# Substitutions in a nanobody against adenosylcobinamide kinase

The site on this Desulfovibrionaceae adenosylcobinamide kinase poses a problem of mixed chemistry. Nonpolar and aromatic side chains lie among acidic and basic ones, so a binder must cover hydrophobic surface without leaving buried charges unpaired. All structures and binding outcomes described here are computed rather than measured.

Target sequence: MIALILGGEKSGKSDFALEYLLAAPEPRLFVATGKALDPAFRAQIQRHRQERPTDIPVAEAGADLASVLSAAKGRYACVLVDALDFWLFACRQSPDPDGHVRALLACLDSWGESDIFLVSAEIGLGPIAATSETRAFVRALGELNRAVAKRADKAWLVAAGLPLQLK

Starting nanobody: DVQLVESGGGLVQPGGSLRLSCAASGFTLSSYNNGWFRQAPGKEREFIGAILRFDDFKYYEVSEKGRFTISRDNSKNTLYLQMNSLRPEDTAVYYCAAFRITSGGELKEYWGQGTLVTVSS

Predicted starting complex, target first:
Amino acid sequence: MIALILGGEKSGKSDFALEYLLAAPEPRLFVATGKALDPAFRAQIQRHRQERPTDIPVAEAGADLASVLSAAKGRYACVLVDALDFWLFACRQSPDPDGHVRALLACLDSWGESDIFLVSAEIGLGPIAATSETRAFVRALGELNRAVAKRADKAWLVAAGLPLQLK
Amino acid sequence: DVQLVESGGGLVQPGGSLRLSCAASGFTLSSYNNGWFRQAPGKEREFIGAILRFDDFKYYEVSEKGRFTISRDNSKNTLYLQMNSLRPEDTAVYYCAAFRITSGGELKEYWGQGTLVTVSS
């Protein structure tokens, strides 16, 4: 199952996705894309629990997210990627941003039986950005979110800590 | 006071069935993600299945899929585990849990005391 989780800054989108990851069967993987993790959020992922003793491993991914996910495919019952907007920003600083996007989408097309949750920003509902570069990023992120949503079995918008199911 | 109390455990023959109950008091069970776990002697606690609070989405451990069914009765504030085709390796203490992440980012987590299931001829 592929799920897309959208929200704005401080919307609670990452906590929403983490509840799915925490409820999922082992083995589980958290993929960080360079987003600074809130200390409480990091503690929940990496806390050793006596009642549930297996920690959730963390993999770091830059523009190479598709390679990280391809290597994880079939090894984990559940994968959480937080977040696609940080990943897309990294891709657009690399030589072939479109190639990285195509590789991610191809990876999702062949994802298989396990679950993947993809957190991304919804920023197109805000004020029009002041620079053409920022506007181009907002459009590219919107296009990425649409392409991921097409492949997703479920999609959510989290606003003010409250989830709205879109799909 | 917040409490989860499991019941319905006992001795059962191989191939038999049991239905476990987990009654919640002091909170609304459906406001939390709910799960079943078990711990066999000398082993780590293992996941059986869960119901998510957002959309009643259900997870099952792959090896248990089709034999075990999780359900919830919100009017009784009770979680159930229906176990069919029981085997000696299903012998364990069975635990229910409820958890969520609060608006402050804190994980709230409640566990029951457990109920023993013994599968033996």

Numbering is sequential along each chain and follows no antibody scheme. Each candidate makes one substitution in the baseline, the best nanobody so far. Target residues are labelled as such, and all others belong to the nanobody.

(1) Against the starting baseline, F99H likely loses heavily on predicted binding. In CDR3, F99 rests on the helical target residues L22 and A23, whereas the histidine variant yields no reliable complex. A smaller, more polar ring probably suits this nonpolar patch poorly.

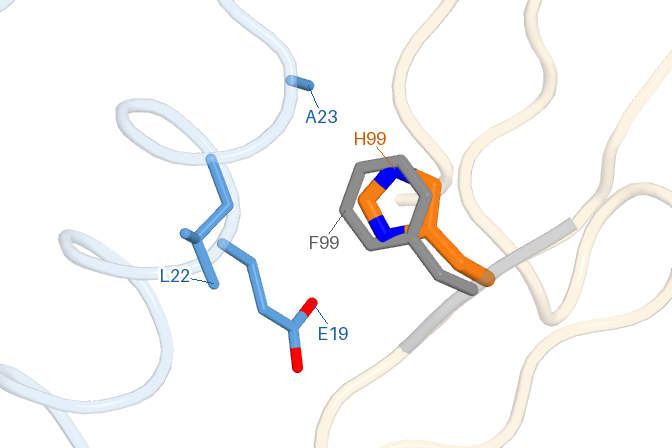
F99H is shown with the old side chain in gray, the new one in orange, and target E19, L22 and A23 in blue. The close-ups each come from a single predicted structure, whose polar contacts are dashed; a bond that most other predictions lack is treated as absent in the text.

(2) L107E is predicted to help binding. The CDR3 leucine only grazes target L22, Q44 and R49, while glutamate hydrogen-bonds to target Q44 and forms salt bridges with target R47 and R49. The gain plausibly comes from giving two arginines a complementary charge. L107E enters the baseline.

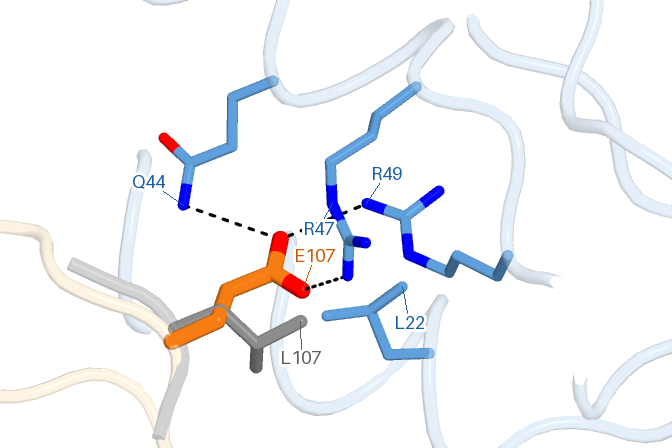
L107E is shown with target L22, Q44, R47 and R49.

(3) I101K appears highly detrimental to modelled binding. I101, in CDR3, lies against target D15, L18 and E19, and its backbone hydrogen-bonds to that glutamate. Lysine gives no dependable binding mode despite the nearby acids, which suggests that compact nonpolar packing matters more here than charge.

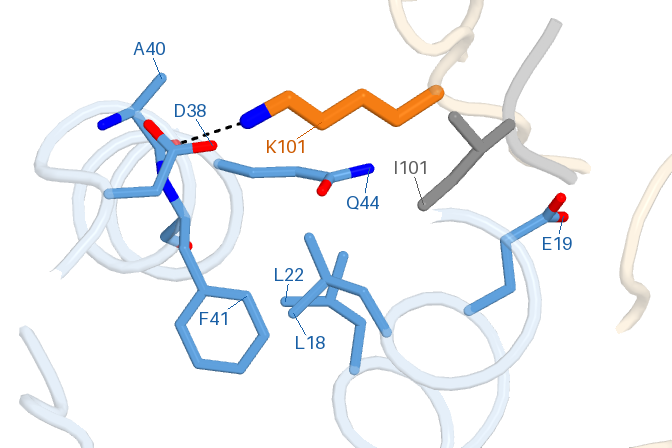
I101K is shown among target residues including L18, E19, L22 and Q44.

(4) The result for R53G is much poorer predicted binding. R53, in CDR2, forms a salt bridge with target E19, and with glycine the nanobody cannot be placed with confidence. Loss of the ion pair is a likely cause, and a more flexible loop may contribute.

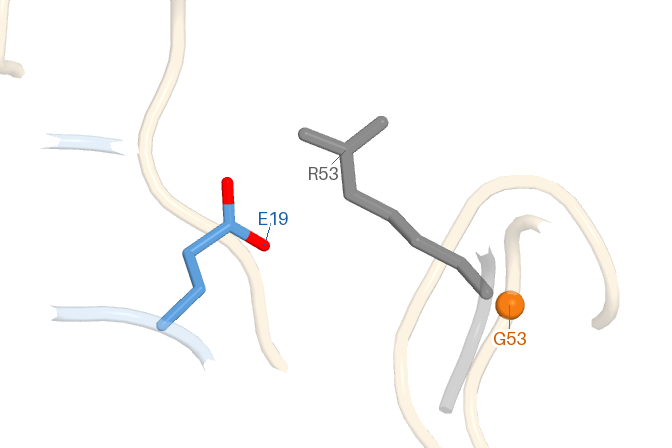
R53G is overlaid on the baseline pose beside target E19.

(5) F54K is expected to fall far behind the baseline on binding. The CDR2 phenylalanine nestles among target F16, E19, Y20, W156 and P163. No credible complex emerges with lysine, presumably because a flexible, charged chain cannot replace a ring in these largely aromatic surroundings.

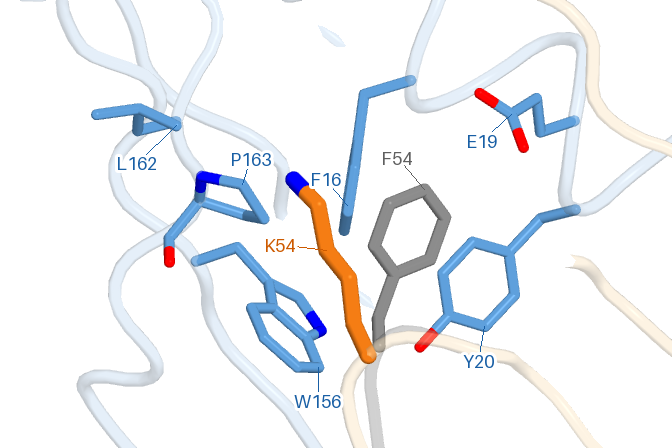
F54K is overlaid on the baseline pose with target F16, E19, Y20, W156 and P163.

(6) F54V severely hurts computed binding. Valine keeps the position hydrophobic, yet the docking becomes uncertain. Hydrophobicity alone therefore seems insufficient, as a short branched side chain probably cannot span target F16, Y20 and P163 as phenylalanine does.

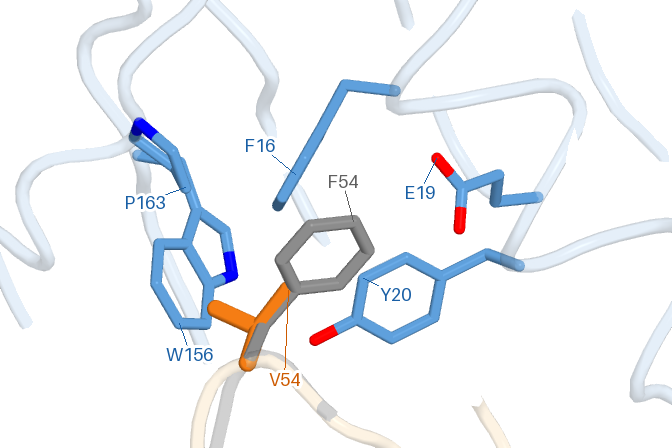
F54V is superimposed on the baseline pose with target F16, E19, Y20, W156 and P163.

(7) F99E appears very damaging to predicted binding. The ring covering target L22 and A23 is again removed, and no trustworthy arrangement results. Together with F99H, this suggests that the patch needs a nonpolar partner, and a carboxylate would be costly to bury there.

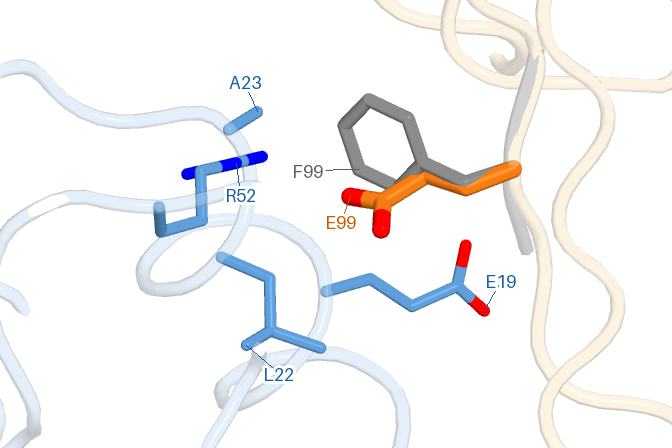
F99E is overlaid on the baseline pose with target E19, L22, A23 and R52.

(8) For Y59N, the prediction is poorer binding. Y59, in CDR2, lies across target A23, A24, P25 and F117, whereas asparagine makes no persistent contact. L52 also loses target A23, although framework R45 gains a hydrogen bond to the backbone of target E51. Asparagine is probably too short to cover this surface.

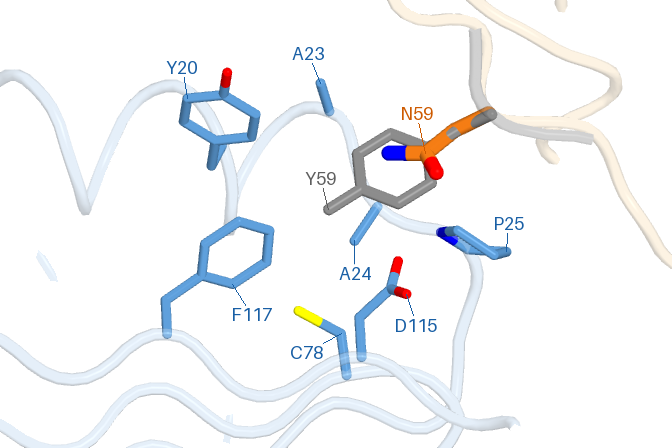
Y59N is shown with target A23, A24, P25, D115 and F117.

(9) Against the baseline, F57K likely wins on modelled binding by a wide margin. The CDR2 phenylalanine touches target M1 and K154, while lysine lies along target M1 and Y20 and forms a salt bridge with target D115. D55 also gains packing against target Y20, and Y59 against target D115. Lysine seems to fit because its methylene chain preserves nonpolar contact while its tip pairs with an acid. F57K joins L107E in the baseline.

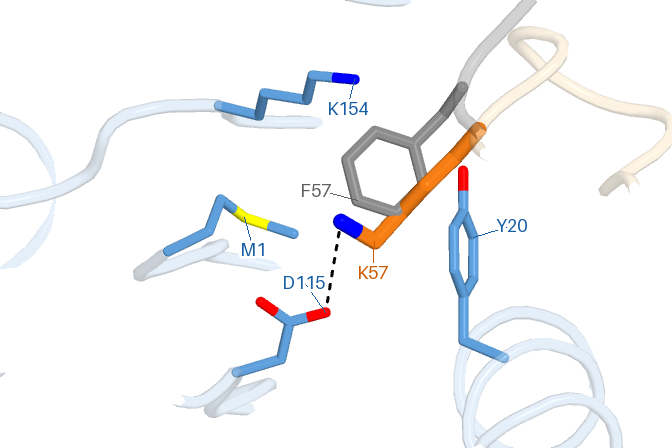
F57K is shown with target M1, Y20, D115 and K154.

(10) G105D is predicted to hurt binding greatly. The CDR3 glycine just brushes target D15 and Q44. Aspartate contacts target A40 and makes a backbone hydrogen bond to target Q44, but it brings negative charge close to target D15 and D38. E107 also loses its hydrogen bond and packing with target Q44, and framework F47 loses target A24. Repulsion and these disturbances probably outweigh the new contacts.

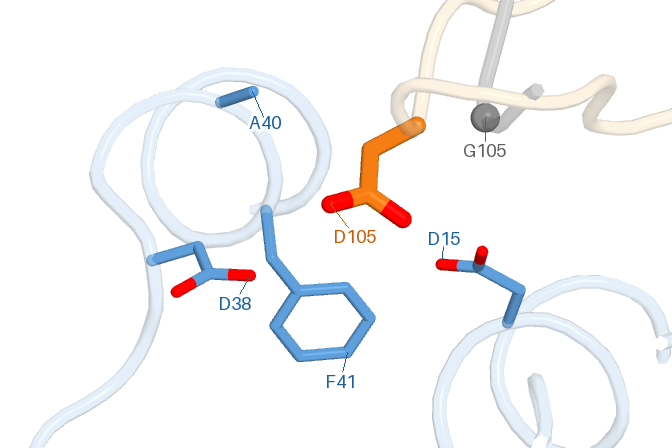
G105D is shown with target D15, D38, A40 and F41.

(11) R53Y appears strongly detrimental to computed binding. Tyrosine cannot reproduce the salt bridge to target E19, and no well-defined complex is obtained. Since a large residue fares poorly, as glycine does, the missing charge is a plausible common cause.

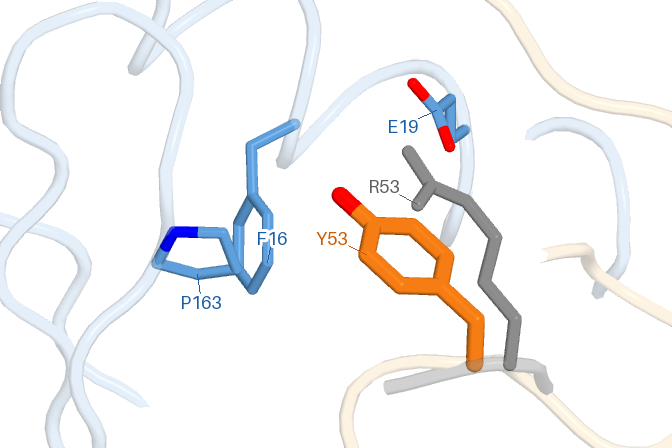
R53Y is shown with target F16, E19 and P163.

(12) The outcome for F54R is far weaker predicted binding. In this baseline, phenylalanine contacts target F16, E19, Y20 and P163, while arginine leaves the binding mode unresolved. Its planar, charged head seems no replacement for a hydrophobic ring, even with an acid nearby.

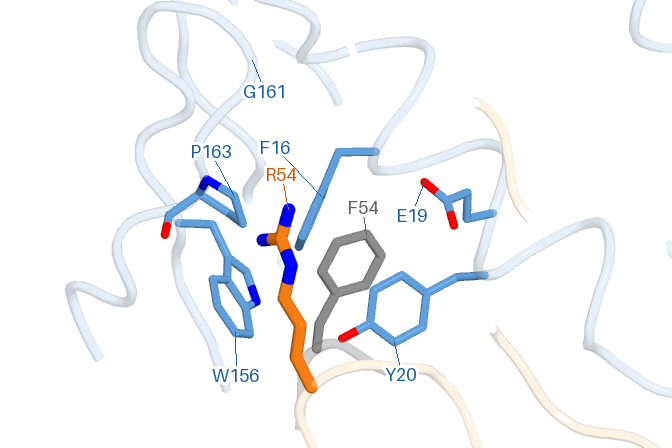
F54R is overlaid on the baseline pose with target F16, E19, Y20, W156 and P163.

(13) E109Y is expected to beat the baseline on binding. In the starting design, this CDR3 glutamate pairs with target R49 but sits near the like charge of target E51, and in the current baseline it has no stable contact. Tyrosine packs against target E51. Elsewhere, framework E61 gains contact with target P25 and a hydrogen bond to the backbone of target E26, I101 reaches target L22, and F47 loses target A24. Exchanging an idle charge for a packing surface may explain the gain. E109Y is carried forward.

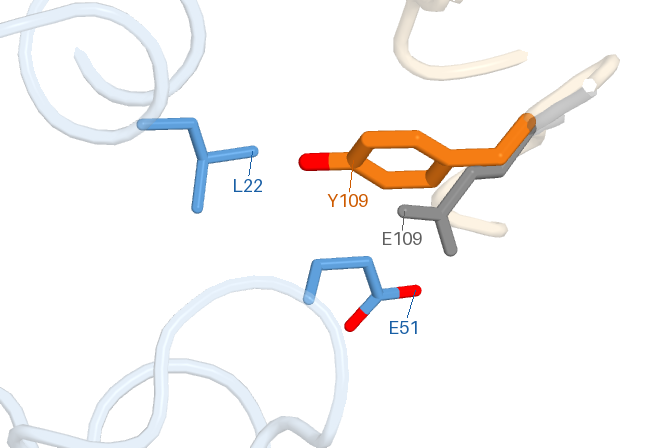
E109Y is shown with target L22 and E51.

(14) R53S sharply reduces modelled binding. The salt bridge to target E19 is removed, and the nanobody finds no reliable placement. A short, neutral hydroxyl side chain apparently lacks the reach and charge needed here.

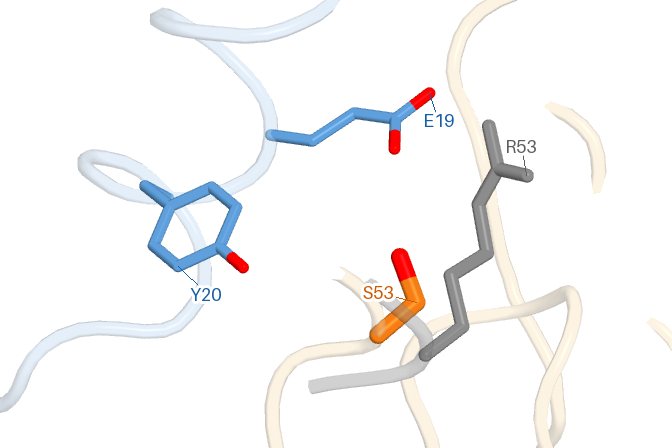
R53S is shown with target E19 and Y20.

(15) K57Y appears highly unfavorable for predicted binding. Tyrosine still touches target M1 and Y20, but meets target D115 through packing and a hydrogen bond in place of the salt bridge. Y59 trades its hydrogen bond to target D115 for one to the backbone of target Y20, while E44 and F47 lose target P53 and A23, respectively. A new salt bridge from R45 to target E51 and a backbone hydrogen bond from G104 to target R47 do not compensate. With both aromatic residues inferior to lysine, charge seems to be the deciding feature at position 57.

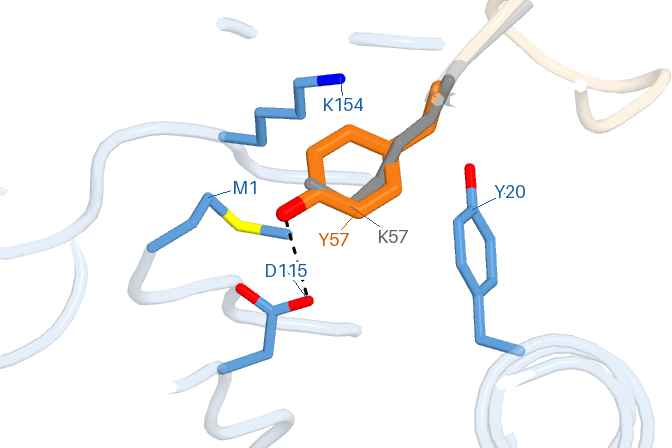
K57Y is shown with target M1, Y20, D115 and K154.

(16) R53Y, repeated on the baseline containing E109Y, again gives much poorer computed binding. This time a complex can be modelled, in which tyrosine only skims target E19 and P163. R100 picks up a salt bridge to target E19 and D55 packs against target K154, but packing is lost between F54 and target P163, K57 and target Y20, and Y59 and target D115. Pairing the glutamate from another loop apparently cannot replace R53.

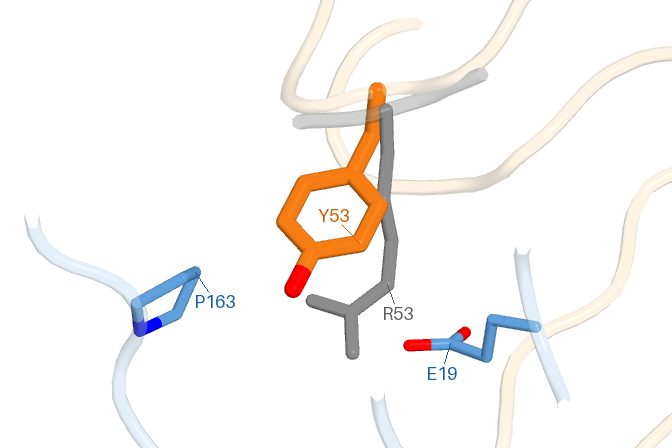
R53Y is shown with target E19 and P163.

(17) Against the baseline, Y59H likely loses on predicted binding by a large margin. Tyrosine covers target A23, A24, P25 and D115 and hydrogen-bonds to the aspartate, whereas histidine holds no lasting contact. K58 now pairs with target D115 and Y60 meets target A23 and A24, while K57 loses target M1, Y20 and D115. This handover to adjacent residues suggests that Y59 helps hold the segment in register.

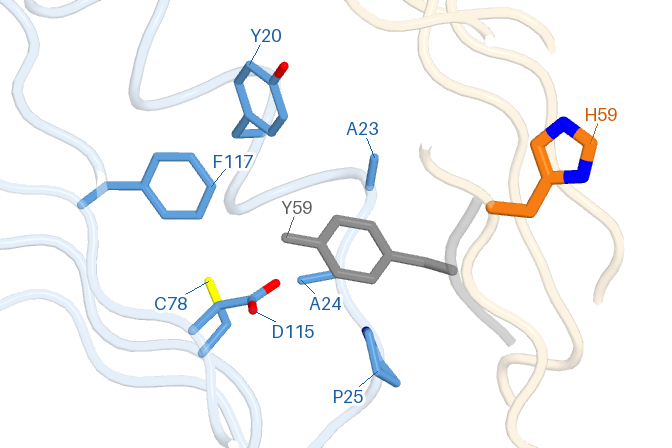
Y59H is shown with target Y20, A23, A24, P25 and D115.

The best design overall is L107E+F57K+E109Y. Its predicted binding is far better than that of the starting nanobody, and its interface is modelled with confidence.

Final sequence: DVQLVESGGGLVQPGGSLRLSCAASGFTLSSYNNGWFRQAPGKEREFIGAILRFDDKKYYEVSEKGRFTISRDNSKNTLYLQMNSLRPEDTAVYYCAAFRITSGGEEKYYWGQGTLVTVSS

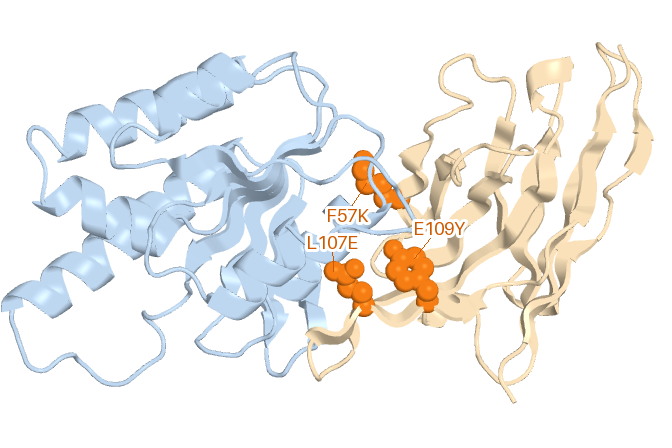
The final complex is shown with the target in pale blue, the nanobody in pale orange, and the substituted side chains as orange spheres.

The predictions favor a binder whose CDR2 and CDR3 cover the helix running through target D15 to A23 and pair with the charges around it. For packing, they favor phenylalanine at 54 against target F16, Y20 and P163, tyrosine at 59 across target A23 to P25, phenylalanine at 99 over target A23, and isoleucine at 101 beside target L18. Tyrosine at 109 adds contact with target E51. For charge pairing, they favor arginine at 53 for target E19, lysine at 57 for target D115, and glutamate at 107 for target R47 and R49. N33 and D55 also make polar contacts in the model, although no candidate tests them.

The predictions disfavor polar or charged replacements at 54, 99 and 101, smaller side chains at 54 and 59, neutral residues at 53 and 57, and an acid in place of G105, near target D15 and D38. They reward a new charge where it reaches an opposite one while leaving the nonpolar contacts along the target helix intact.